Q: A target tyrosine, ringed by binder side chains, marks this site on bacterial tryptophan synthase.

The target is: MYRFEESAPFRAAALRHDIAPIFICPPNANDDLLREISSHGRGYTYLLSRAGVTGTESRAQLPLHHLVNTLREYRAAPPLQGFGISEPSQVRDALQAGAAGAISGSAIVKIIEQHQQQPAEMLARLGAFVSEMKAATRS

The starting 68-residue minibinder is: QIYFPLTSKIEQYELLRKSGLSVEEALKILEEVIKEQIIVGEDNKEAYEYQEKAAKAVVEYLKKLIKQ

Co-folded model of the target and the binder:
Amino acid sequence: MYRFEESAPFRAAALRHDIAPIFICPPNANDDLLREISSHGRGYTYLLSRAGVTGTESRAQLPLHHLVNTLREYRAAPPLQGFGISEPSQVRDALQAGAAGAISGSAIVKIIEQHQQQPAEMLARLGAFVSEMKAATRS
Amino acid sequence: QIYFPLTSKIEQYELLRKSGLSVEEALKILEEVIKEQIIVGEDNKEAYEYQEKAAKAVVEYLKKLIKQ
């Protein structure tokens, strides 16, 4: 049994592996923030926006499309959509909006939680999920 | 701005152990999970390389925490 330590020991491991923090880009980021994210972010940019359902107009807004274009213009690290991604169609929607990809963290946690008593099925479900989601990037 | 979300990865490790996986099995699977949770095309080397390094850093940290 061990205690959580989120401080100096992990930062030391991160330094040894040459990683810096990733930045979150909120859906309401202004230009100053977008410039800051682009100049300091490394690895990838975590987008909190989701692709719009109503296309390129309406009150629902398509901030993802505009954020991605601006981040690309400023040469930010690749933007990945990190909200609401659990199915291949959502990966395709993110790519269509111009993002470099998607992040599916909570979906993976749910698979682990749902199959705790069945580790062989858990591993099969994880493999199938990853394979299906990655396949969406090839279309 | 955030750092890599270490707390959620510790939780994922603990869930894997509770499912009956050994320390070695849980760490190996966690490393793959971290690498594969980003869904990018092959041409996105920067994102892929970052996540590979992040997975190794998390595994290194956990090994020290459990004193392997």
């Amino acid at each position: 049994m061990y205690r959580f330590e989120e401080s100096a020991p992990f930062r030391a491991a991160a330094l040894r592996h040459d990683i810096a923090p990733i930045f979150i880009c909120p859906p309401n980021a202004n230009d100053d923030l977008l410039r800051e994210i682009s100049s300091h972010g490394r690895g990838y940019t975590y987008l909190l926006s989701r692709a719009g359902v109503t296309g390129t107009e309406s009150r629902a807004q398509l901030p993802l499309h505009h954020l991605v274009n601006t981040l690309r213009e400023y040469r930010a690290a690749p933007p990945l959509q990190g909200f609401g991604i659990s199915e291949p169609s959502q990966v395709r929607d993110a790519l269509q909006a111009g993002a470099a990809g998607a992040i599916s963290g909570s979906a993976i946690v749910k698979i682990i939680e749902q199959h705790q008593q069945q580790p062989a099925e858990m591993l099969a479900r994880l493999g199938a999920f990853v394979s299906e989601m990655k396949a969406a990037t090839r279309s | 701005q955030i750092y890599f979300p270490l707390t959620s990865k510790i939780e994922q490790y603990e869930l894997l152990r509770k499912s009956g996986l050994s320390v070695e099995e849980a760490l190996k699977i966690l490393e793959e999970v971290i690498k594969e949770q980003i869904i990018v095309g092959e041409d996105n080397k920067e994102a892929y390389e970052y996540q590979e390094k992040a997975a190794k850093a998390v595994v290194e940290y956990l090994k020290k925490l459990i004193k392997q």

How do they meet?

A: That tyrosine, Tyr44, touches the binder's third helix and the preceding loop, while the first two helices cover the target's Ile108, Ile112 and Leu123. Every structure and binding change here is a computed prediction, not an observation. Edited residues are always the binder's, and the partners they touch are the target's.

Q: The first mutant changes Ile2 to Met, Lys35 to Thr, Lys56 to Glu and Tyr61 to Arg. Ile2 touches Ile22 and Ile24, Lys35 nothing steadily, Lys56 His17, and Tyr61 Pro9 and Phe10. How would you describe the impact on binding?

A: Strongly negative, by prediction. No reliable pose emerges, so contacts cannot explain it.

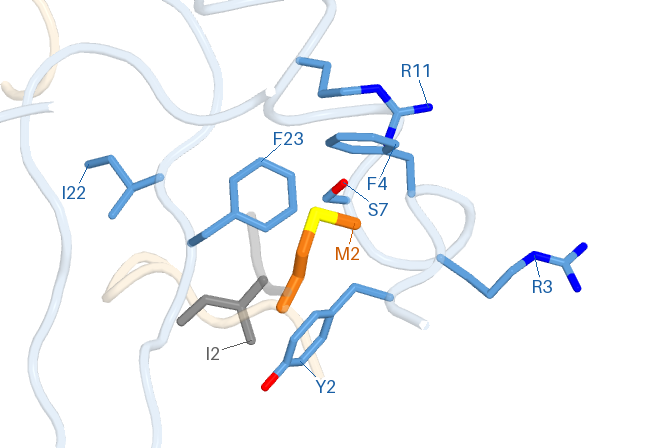
Ile2 to Met, old side chain gray and new orange, with target residues including Ile22 and Phe23 in blue. Throughout, dashed lines are the polar contacts of just the one model drawn; some don't hold up in repeat predictions, and the text doesn't count them.

Q: Take Thr7 to Glu, Val33 to Ala and Val58 to Thr. Thr7 has no steady partner; the valines touch Ile108 and Phe10 respectively. Stronger or weaker?

A: Weaker, as modelled. Glu7 reaches Met1 and Tyr2, but both valine replacements only graze their partners, probably sacrificing hydrophobic packing.

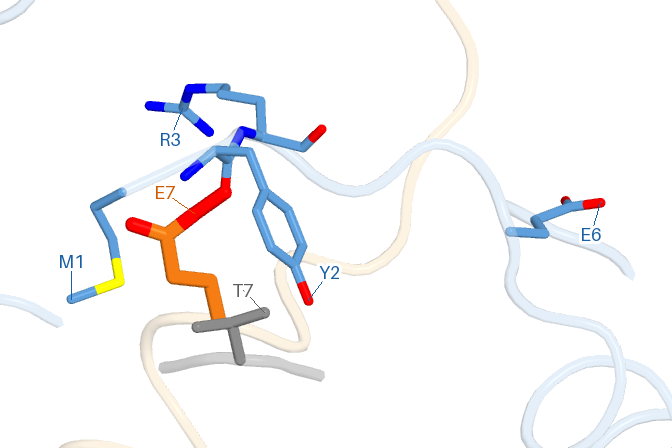
Thr7 to Glu beside target Met1 and Tyr2.

Q: Gln37 hydrogen-bonds to Ser104, backbone to backbone, and Asn44 grazes Pro78 and Ala100. With Thr7 to Ser, Gln37 to Met and Asn44 to Ile, would binding strengthen?

A: No, it is predicted to weaken. The backbone bond survives and Ile44 packs closer, though binder Tyr50 loses packing against Ala20. The cause is unclear.

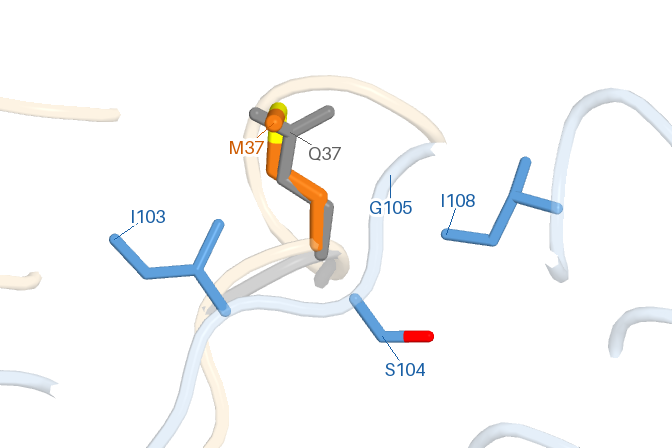
Gln37 to Met beside target Ser104 and Ile108.

Q: What is the impact of Gln12 to Leu, Ile39 to Arg, Glu46 to Arg and Ala57 to Ile? Gln12 touches Val109; Ile39, Val91 and Met133; Glu46, Gly43; and Ala57, Phe10, Ala13 and His17.

A: Very negative in the prediction, with no dependable pose. Placing a charge in Ile39's hydrophobic site is one plausible cause.

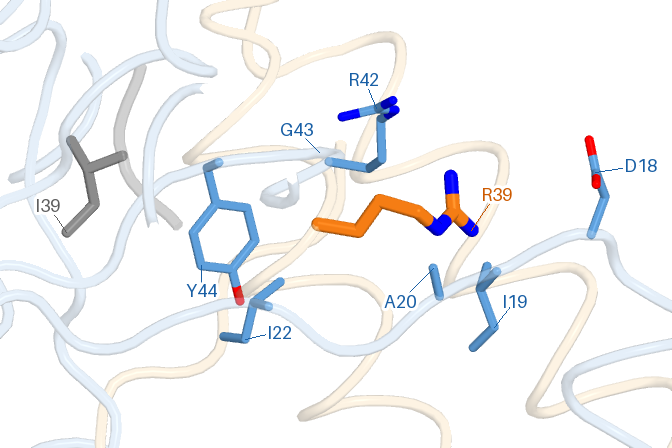
Ile39 to Arg, overlaid on the earlier pose, with target Ile19, Ile22 and Tyr44.

Q: Ala47 rests on Tyr44, and Leu65 lacks a steady partner. Is Gln37 to Met with Ala47 to Gly and Leu65 to Met stronger or weaker?

A: Predicted weaker. Gly47 only brushes Gly43 and Tyr44; glycine removes a packing methyl and may loosen the helix.

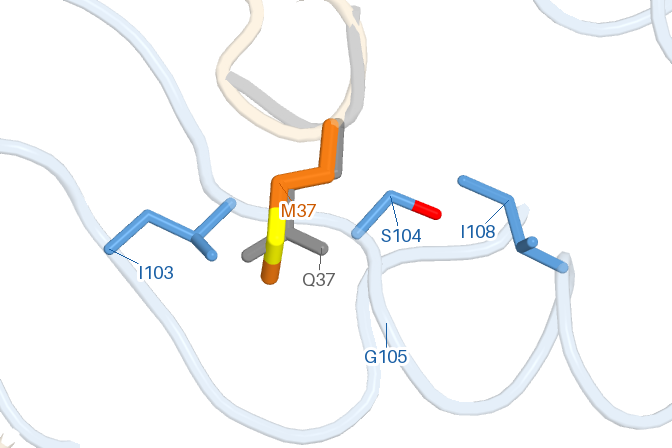
Gln37 to Met near target Ile103, Ser104 and Gly105.

Q: Would Lys56 to Leu, Glu60 to Val and Tyr61 to Ile strengthen binding? The originals line the target's Pro9 to His17 helix, with Glu60 salt-bridging Arg16.

A: No, predicted binding stays about the same. Leu56 loses His17 and the bridge goes, while Ile61 meets Phe10 and Ala13. The bridge may be dispensable, or the new packing compensates.

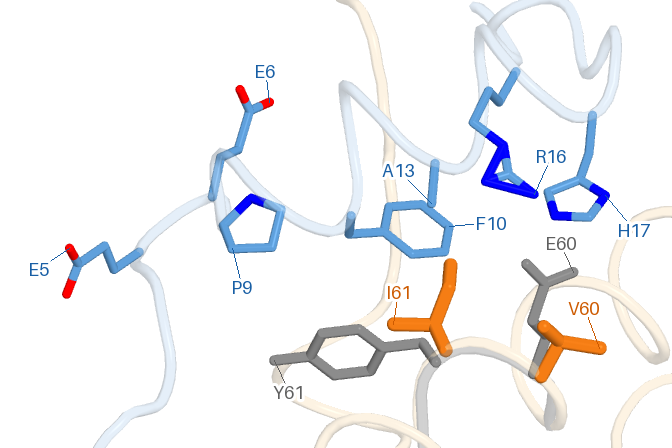
Tyr61 to Ile and Glu60 to Val facing target Phe10, Ala13 and Arg16.

Q: Leu6 touches Phe10, Gln12 Val109, and Ile38 Tyr44 and Leu80. What effect do Leu6 to Tyr, Gln12 to Asp and Ile38 to Tyr have?

A: A large predicted loss. Tyr38 hydrogen-bonds to Tyr44, but binder Gln51 loses that residue and Asp12 scarcely reaches Val109. The bulky ring may disturb its neighbours.

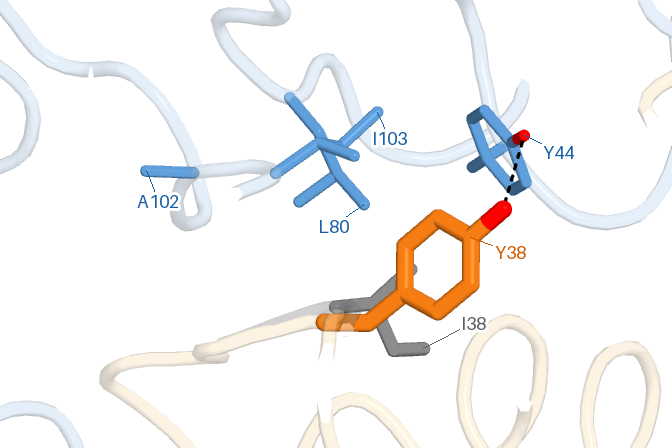
Ile38 to Tyr beside target Tyr44 and Leu80.

Q: Glu46 hydrogen-bonds to Gly43, and Gln51 to Tyr44. Stronger or weaker with Leu6 to Phe, Glu46 to Arg and Gln51 to Arg?

A: Much weaker, as computed. Both bonds vanish, and binder Ile38 loses its packing. Arg51 sits near Lys134, suggesting charge repulsion.

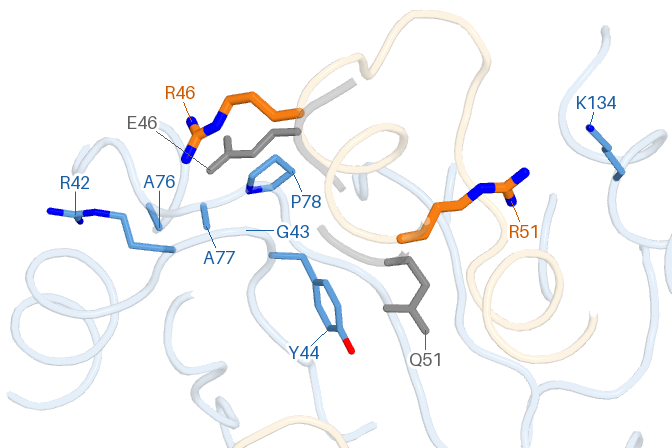
Glu46 to Arg and Gln51 to Arg with target Gly43, Tyr44 and Lys134.

Q: Leu16 touches Ile112, while Glu36 touches Val130 and salt-bridges Lys134. Would Thr7 to Glu, Leu16 to Phe and Glu36 to Asp strengthen binding?

A: Yes, by prediction, and this becomes the best design so far. Phe16 spans Ile112, Met122 and Leu126, Asp36 loses the bridge, and Glu7 has no steady partner. The ring's wider hydrophobic reach plausibly helps, though no mutant isolates it.

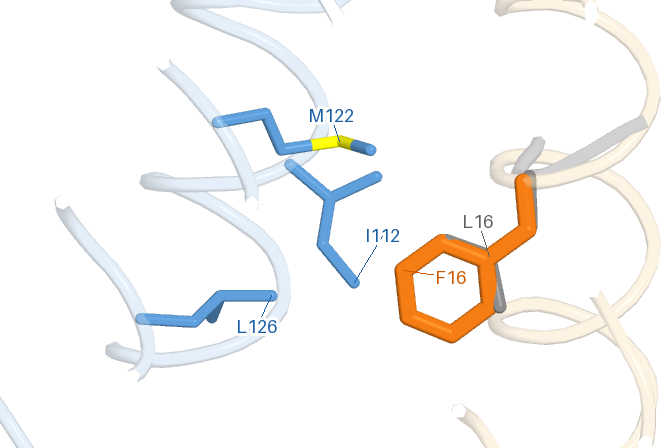
Leu16 to Phe with target Ile112, Met122 and Leu126.

Q: On that background, what is the impact of Ser8 to Leu, Ile29 to Asn and Glu60 to Asp? Ser8 lacks steady contacts, Ile29 touches Leu123, and Glu60 pairs with Arg16 and His17.

A: Negligible, as modelled, so they are not kept. Asn29 and Asp60 retain those partners, which may explain it.

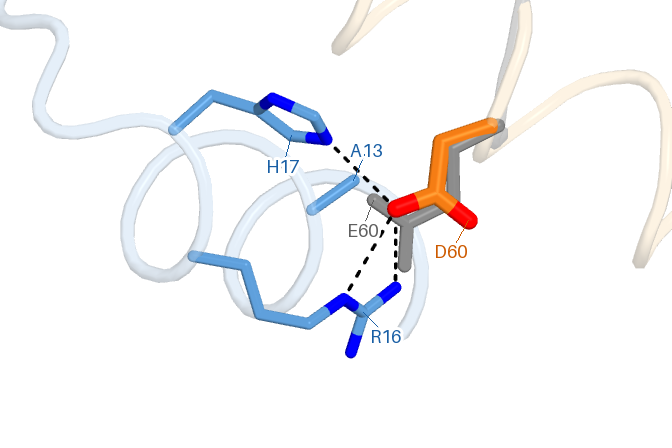
Glu60 to Asp facing target Arg16 and His17.

Q: Consider Asp36 to Met, Gln37 to Lys, Tyr50 to Trp and Lys64 to Trp. Asp36 touches Val130; Gln37, Ser104 and Ile108; Tyr50, Ile19, Ile22 and Tyr44; and Lys64 lies near Arg16. Stronger or weaker?

A: Weaker in the prediction. Trp50 keeps its partners and the others add packing, but the binder's first helix loses contacts with Val109, Ile112 and Gln116, perhaps outweighing the gains.

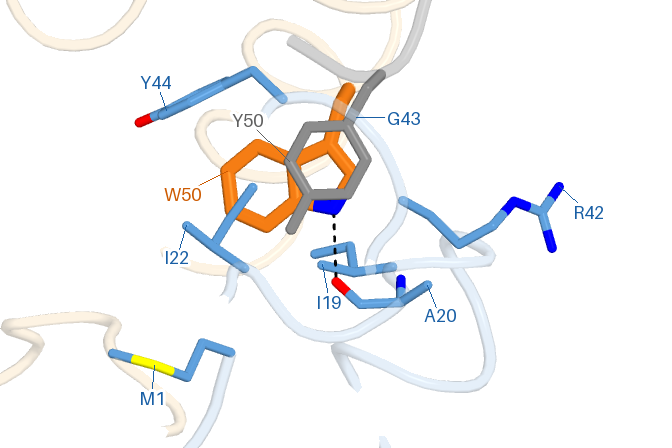
Tyr50 to Trp among target Ile19, Ile22 and Tyr44.

Q: Would Leu6 to Tyr, Gln12 to Trp, Val40 to Trp and Glu60 to His strengthen binding? Their current partners include Phe10, Val109, Leu80 and Arg16, respectively.

A: No, it is expected to weaken. The tryptophans add packing, but the salt bridge goes, as do hydrogen bonds to Gly43, Gln116 and Lys134. Extra bulk may unsettle the fit.

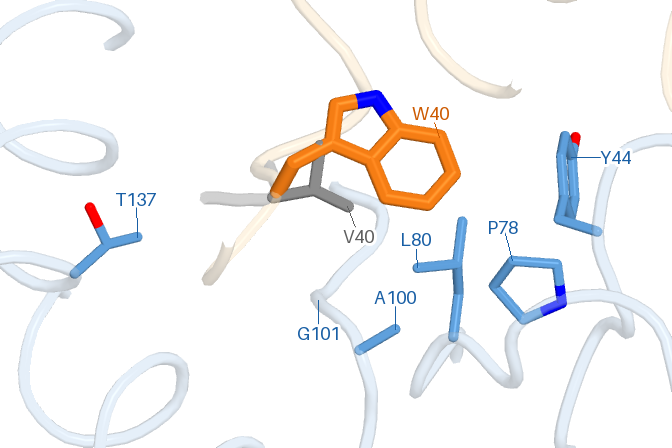
Val40 to Trp beside target Leu80 and Ala100.

Q: How would you describe Pro5 to Asn, Leu21 to Phe, Ile38 to Ala and Asn44 to Val? Pro5 lacks steady contacts, Leu21 grazes Pro119 and Met122, Ile38 touches Tyr44 and Leu80, and Asn44 grazes Pro78 and Ala100.

A: Positive for predicted binding; all four join the best design so far. Phe21 rests on Pro119 and Leu123, and Val44 on Pro78 and Ala100. Ala38 keeps only its backbone bond to Lys134. Firmer packing from the two loops may outweigh that loss.

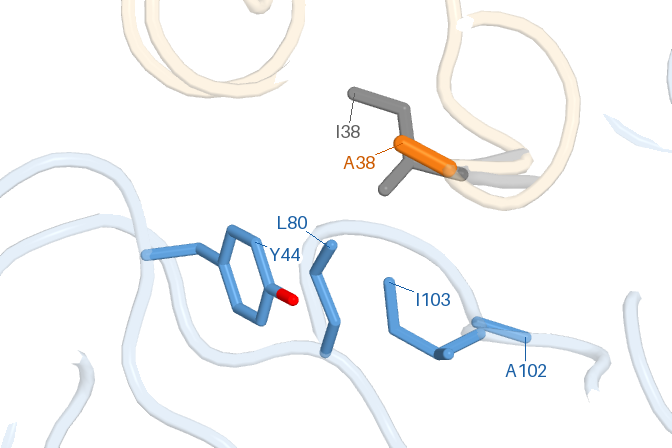
Ile38 to Ala near target Tyr44 and Leu80.

Q: Stronger or weaker with Gln12 to Tyr, Glu46 to Trp and Ala54 to Met? Gln12 now touches Val109 and Ile112, Glu46 touches Gly43 and Pro78, and Ala54 skims Ile19.

A: Neither; predicted binding is about equal, and nothing carries forward. Both rings gain partners, but Glu46's hydrogen bond goes and binder Tyr3 replaces Ile2 against Ile22 and Ile24. The changes may cancel.

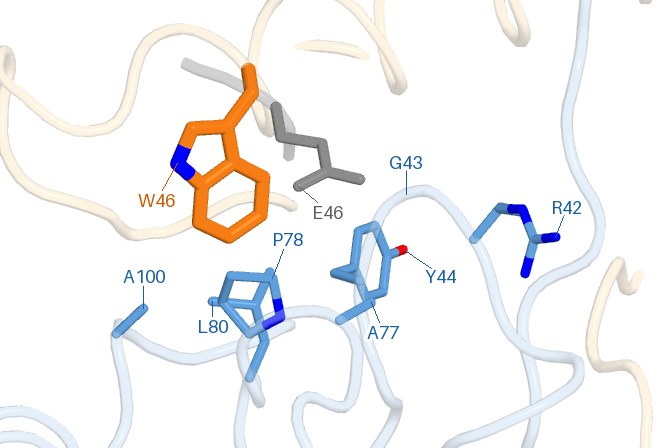
Glu46 to Trp with target Gly43, Tyr44 and Pro78.

Q: Would Gln1 to Gly, Leu6 to Pro, Asp36 to Val and Gln37 to Ile strengthen binding? Their respective partners include Phe23, Phe10, Val130 and Ser104.

A: No, it is predicted to weaken greatly, without a trustworthy pose. Proline and beta-branched residues may destabilize the binder's helices.

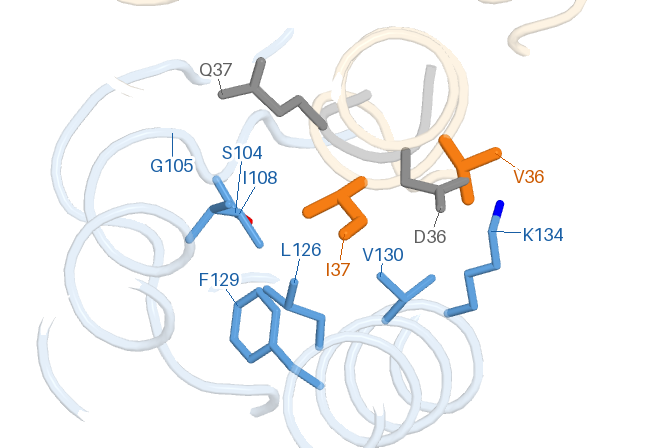
Gln37 to Ile and Asp36 to Val with target Ser104, Ile108 and Val130.

Q: What is the impact of Ile2 to Thr, Asp36 to Tyr, Gln51 to Asn and Glu60 to Ala? The originals' partners include Ile24, Val130, Tyr44 and Arg16, respectively.

A: Sharply negative, as modelled. Tyr36 keeps Val130, but the other three make only glancing contact, and the backbone bond to Ile22 disappears. Several losses probably add up.

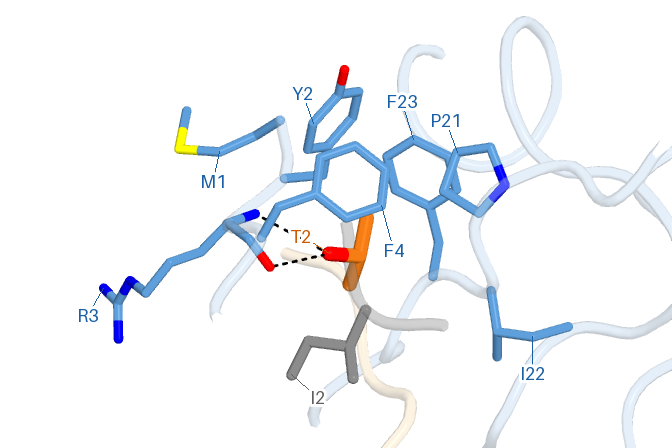
Ile2 to Thr beside target Pro21 and Ile22.

Q: Tyr3 now nestles among Phe10, Ala14, Ile19 and Pro21, Gln37 touches Ser104 and Ile108, and Glu60 bridges Arg16. Stronger or weaker with Tyr3 to Asn, Gln37 to Met and Glu60 to Asp?

A: Weaker, by prediction. Asn3 leaves that patch, binder Ile2 loses Ile22 and Ile24, and Met37 retains only its backbone bond. Asp60 keeps its partners, so the other edits seem likelier causes.

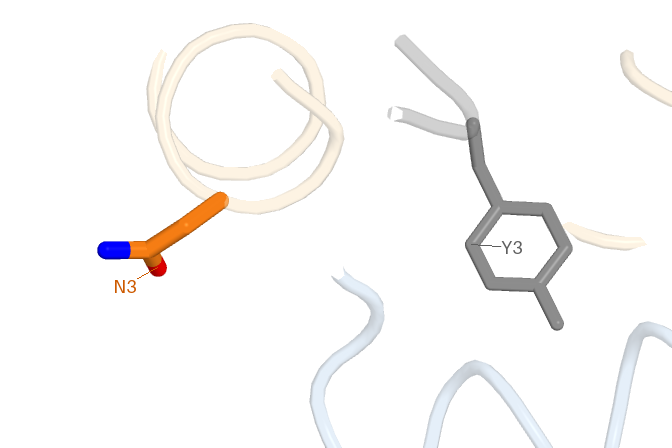
Tyr3 to Asn, with the old binder overlaid on the new pose and no target residue close enough to draw.

Q: Would Asn5 to Met, Phe16 to Trp, Ile29 to Val and Asp36 to Ser strengthen binding? Asn5 has no steady partner; Phe16 touches Ile112 and Met122, Ile29 Leu123, and Asp36 Val130.

A: No, computed binding falls steeply. Trp16 keeps its partners, but Ser36 hardly reaches Val130, the pose shifts, and binder Ile2 loses its contacts. Tryptophan may be too large here, though the other edits could contribute.

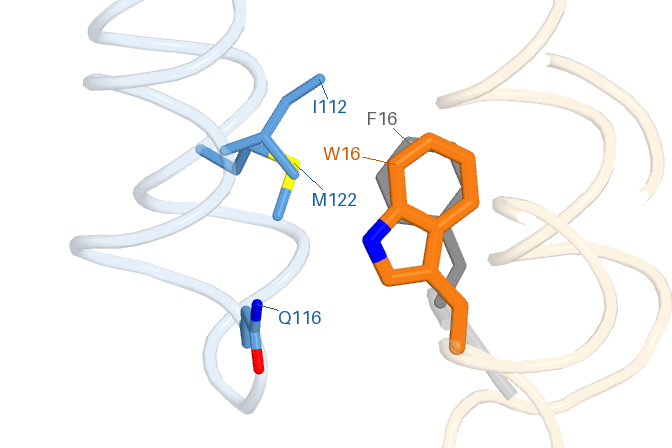
Phe16 to Trp, with the old binder overlaid on the new pose, near target Ile112, Gln116 and Met122.

Q: Which design comes out best overall?

A: The predictions favor the one combining Thr7 to Glu, Leu16 to Phe and Glu36 to Asp with Pro5 to Asn, Leu21 to Phe, Ile38 to Ala and Asn44 to Val.

Its sequence is: QIYFNLESKIEQYELFRKSGFSVEEALKILEEVIKDQAIVGEDVKEAYEYQEKAAKAVVEYLKKLIKQ

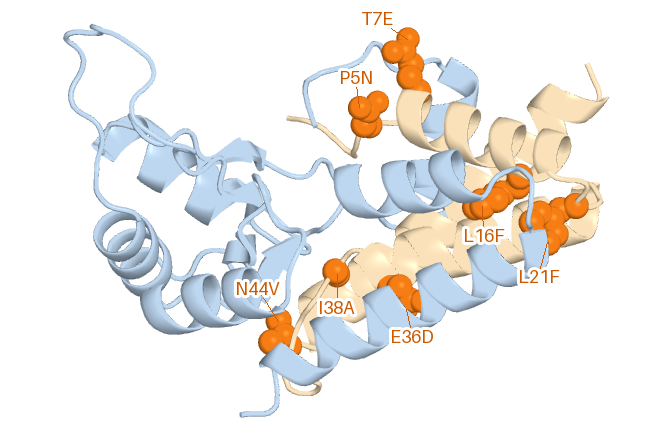
The final complex, target pale blue and binder pale orange, with side chains that differ from the start as orange spheres.

Q: What does this target want from a binder?

A: The predictions favor well-fitted hydrophobic packing, although grouped edits leave individual contributions uncertain. On the binder, that means Phe16 and Phe21 against the target's Ile112 to Leu123 stretch, Val33 on Ile108, Ile39 against Val91 and Met133, and Val44 on Pro78 and Ala100. Binder Ile2 lies along the target's Ile22 strand, Tyr3 and Val58 cover Phe10, and Ala47 and Tyr50 meet Tyr44. Binder position 38 can be small.

They also favor keeping the binder's polar Asp36, Gln37 and Gln51, whereas the salt bridges to target Arg16 and Lys134 appear negotiable. They disfavor arginine at binder positions 39 and 51, shrinking the packed side chains at 2, 3, 33, 47 and 58, extra bulk at 38, and proline or glycine within helices. Added contacts seem to offer little when they displace existing ones.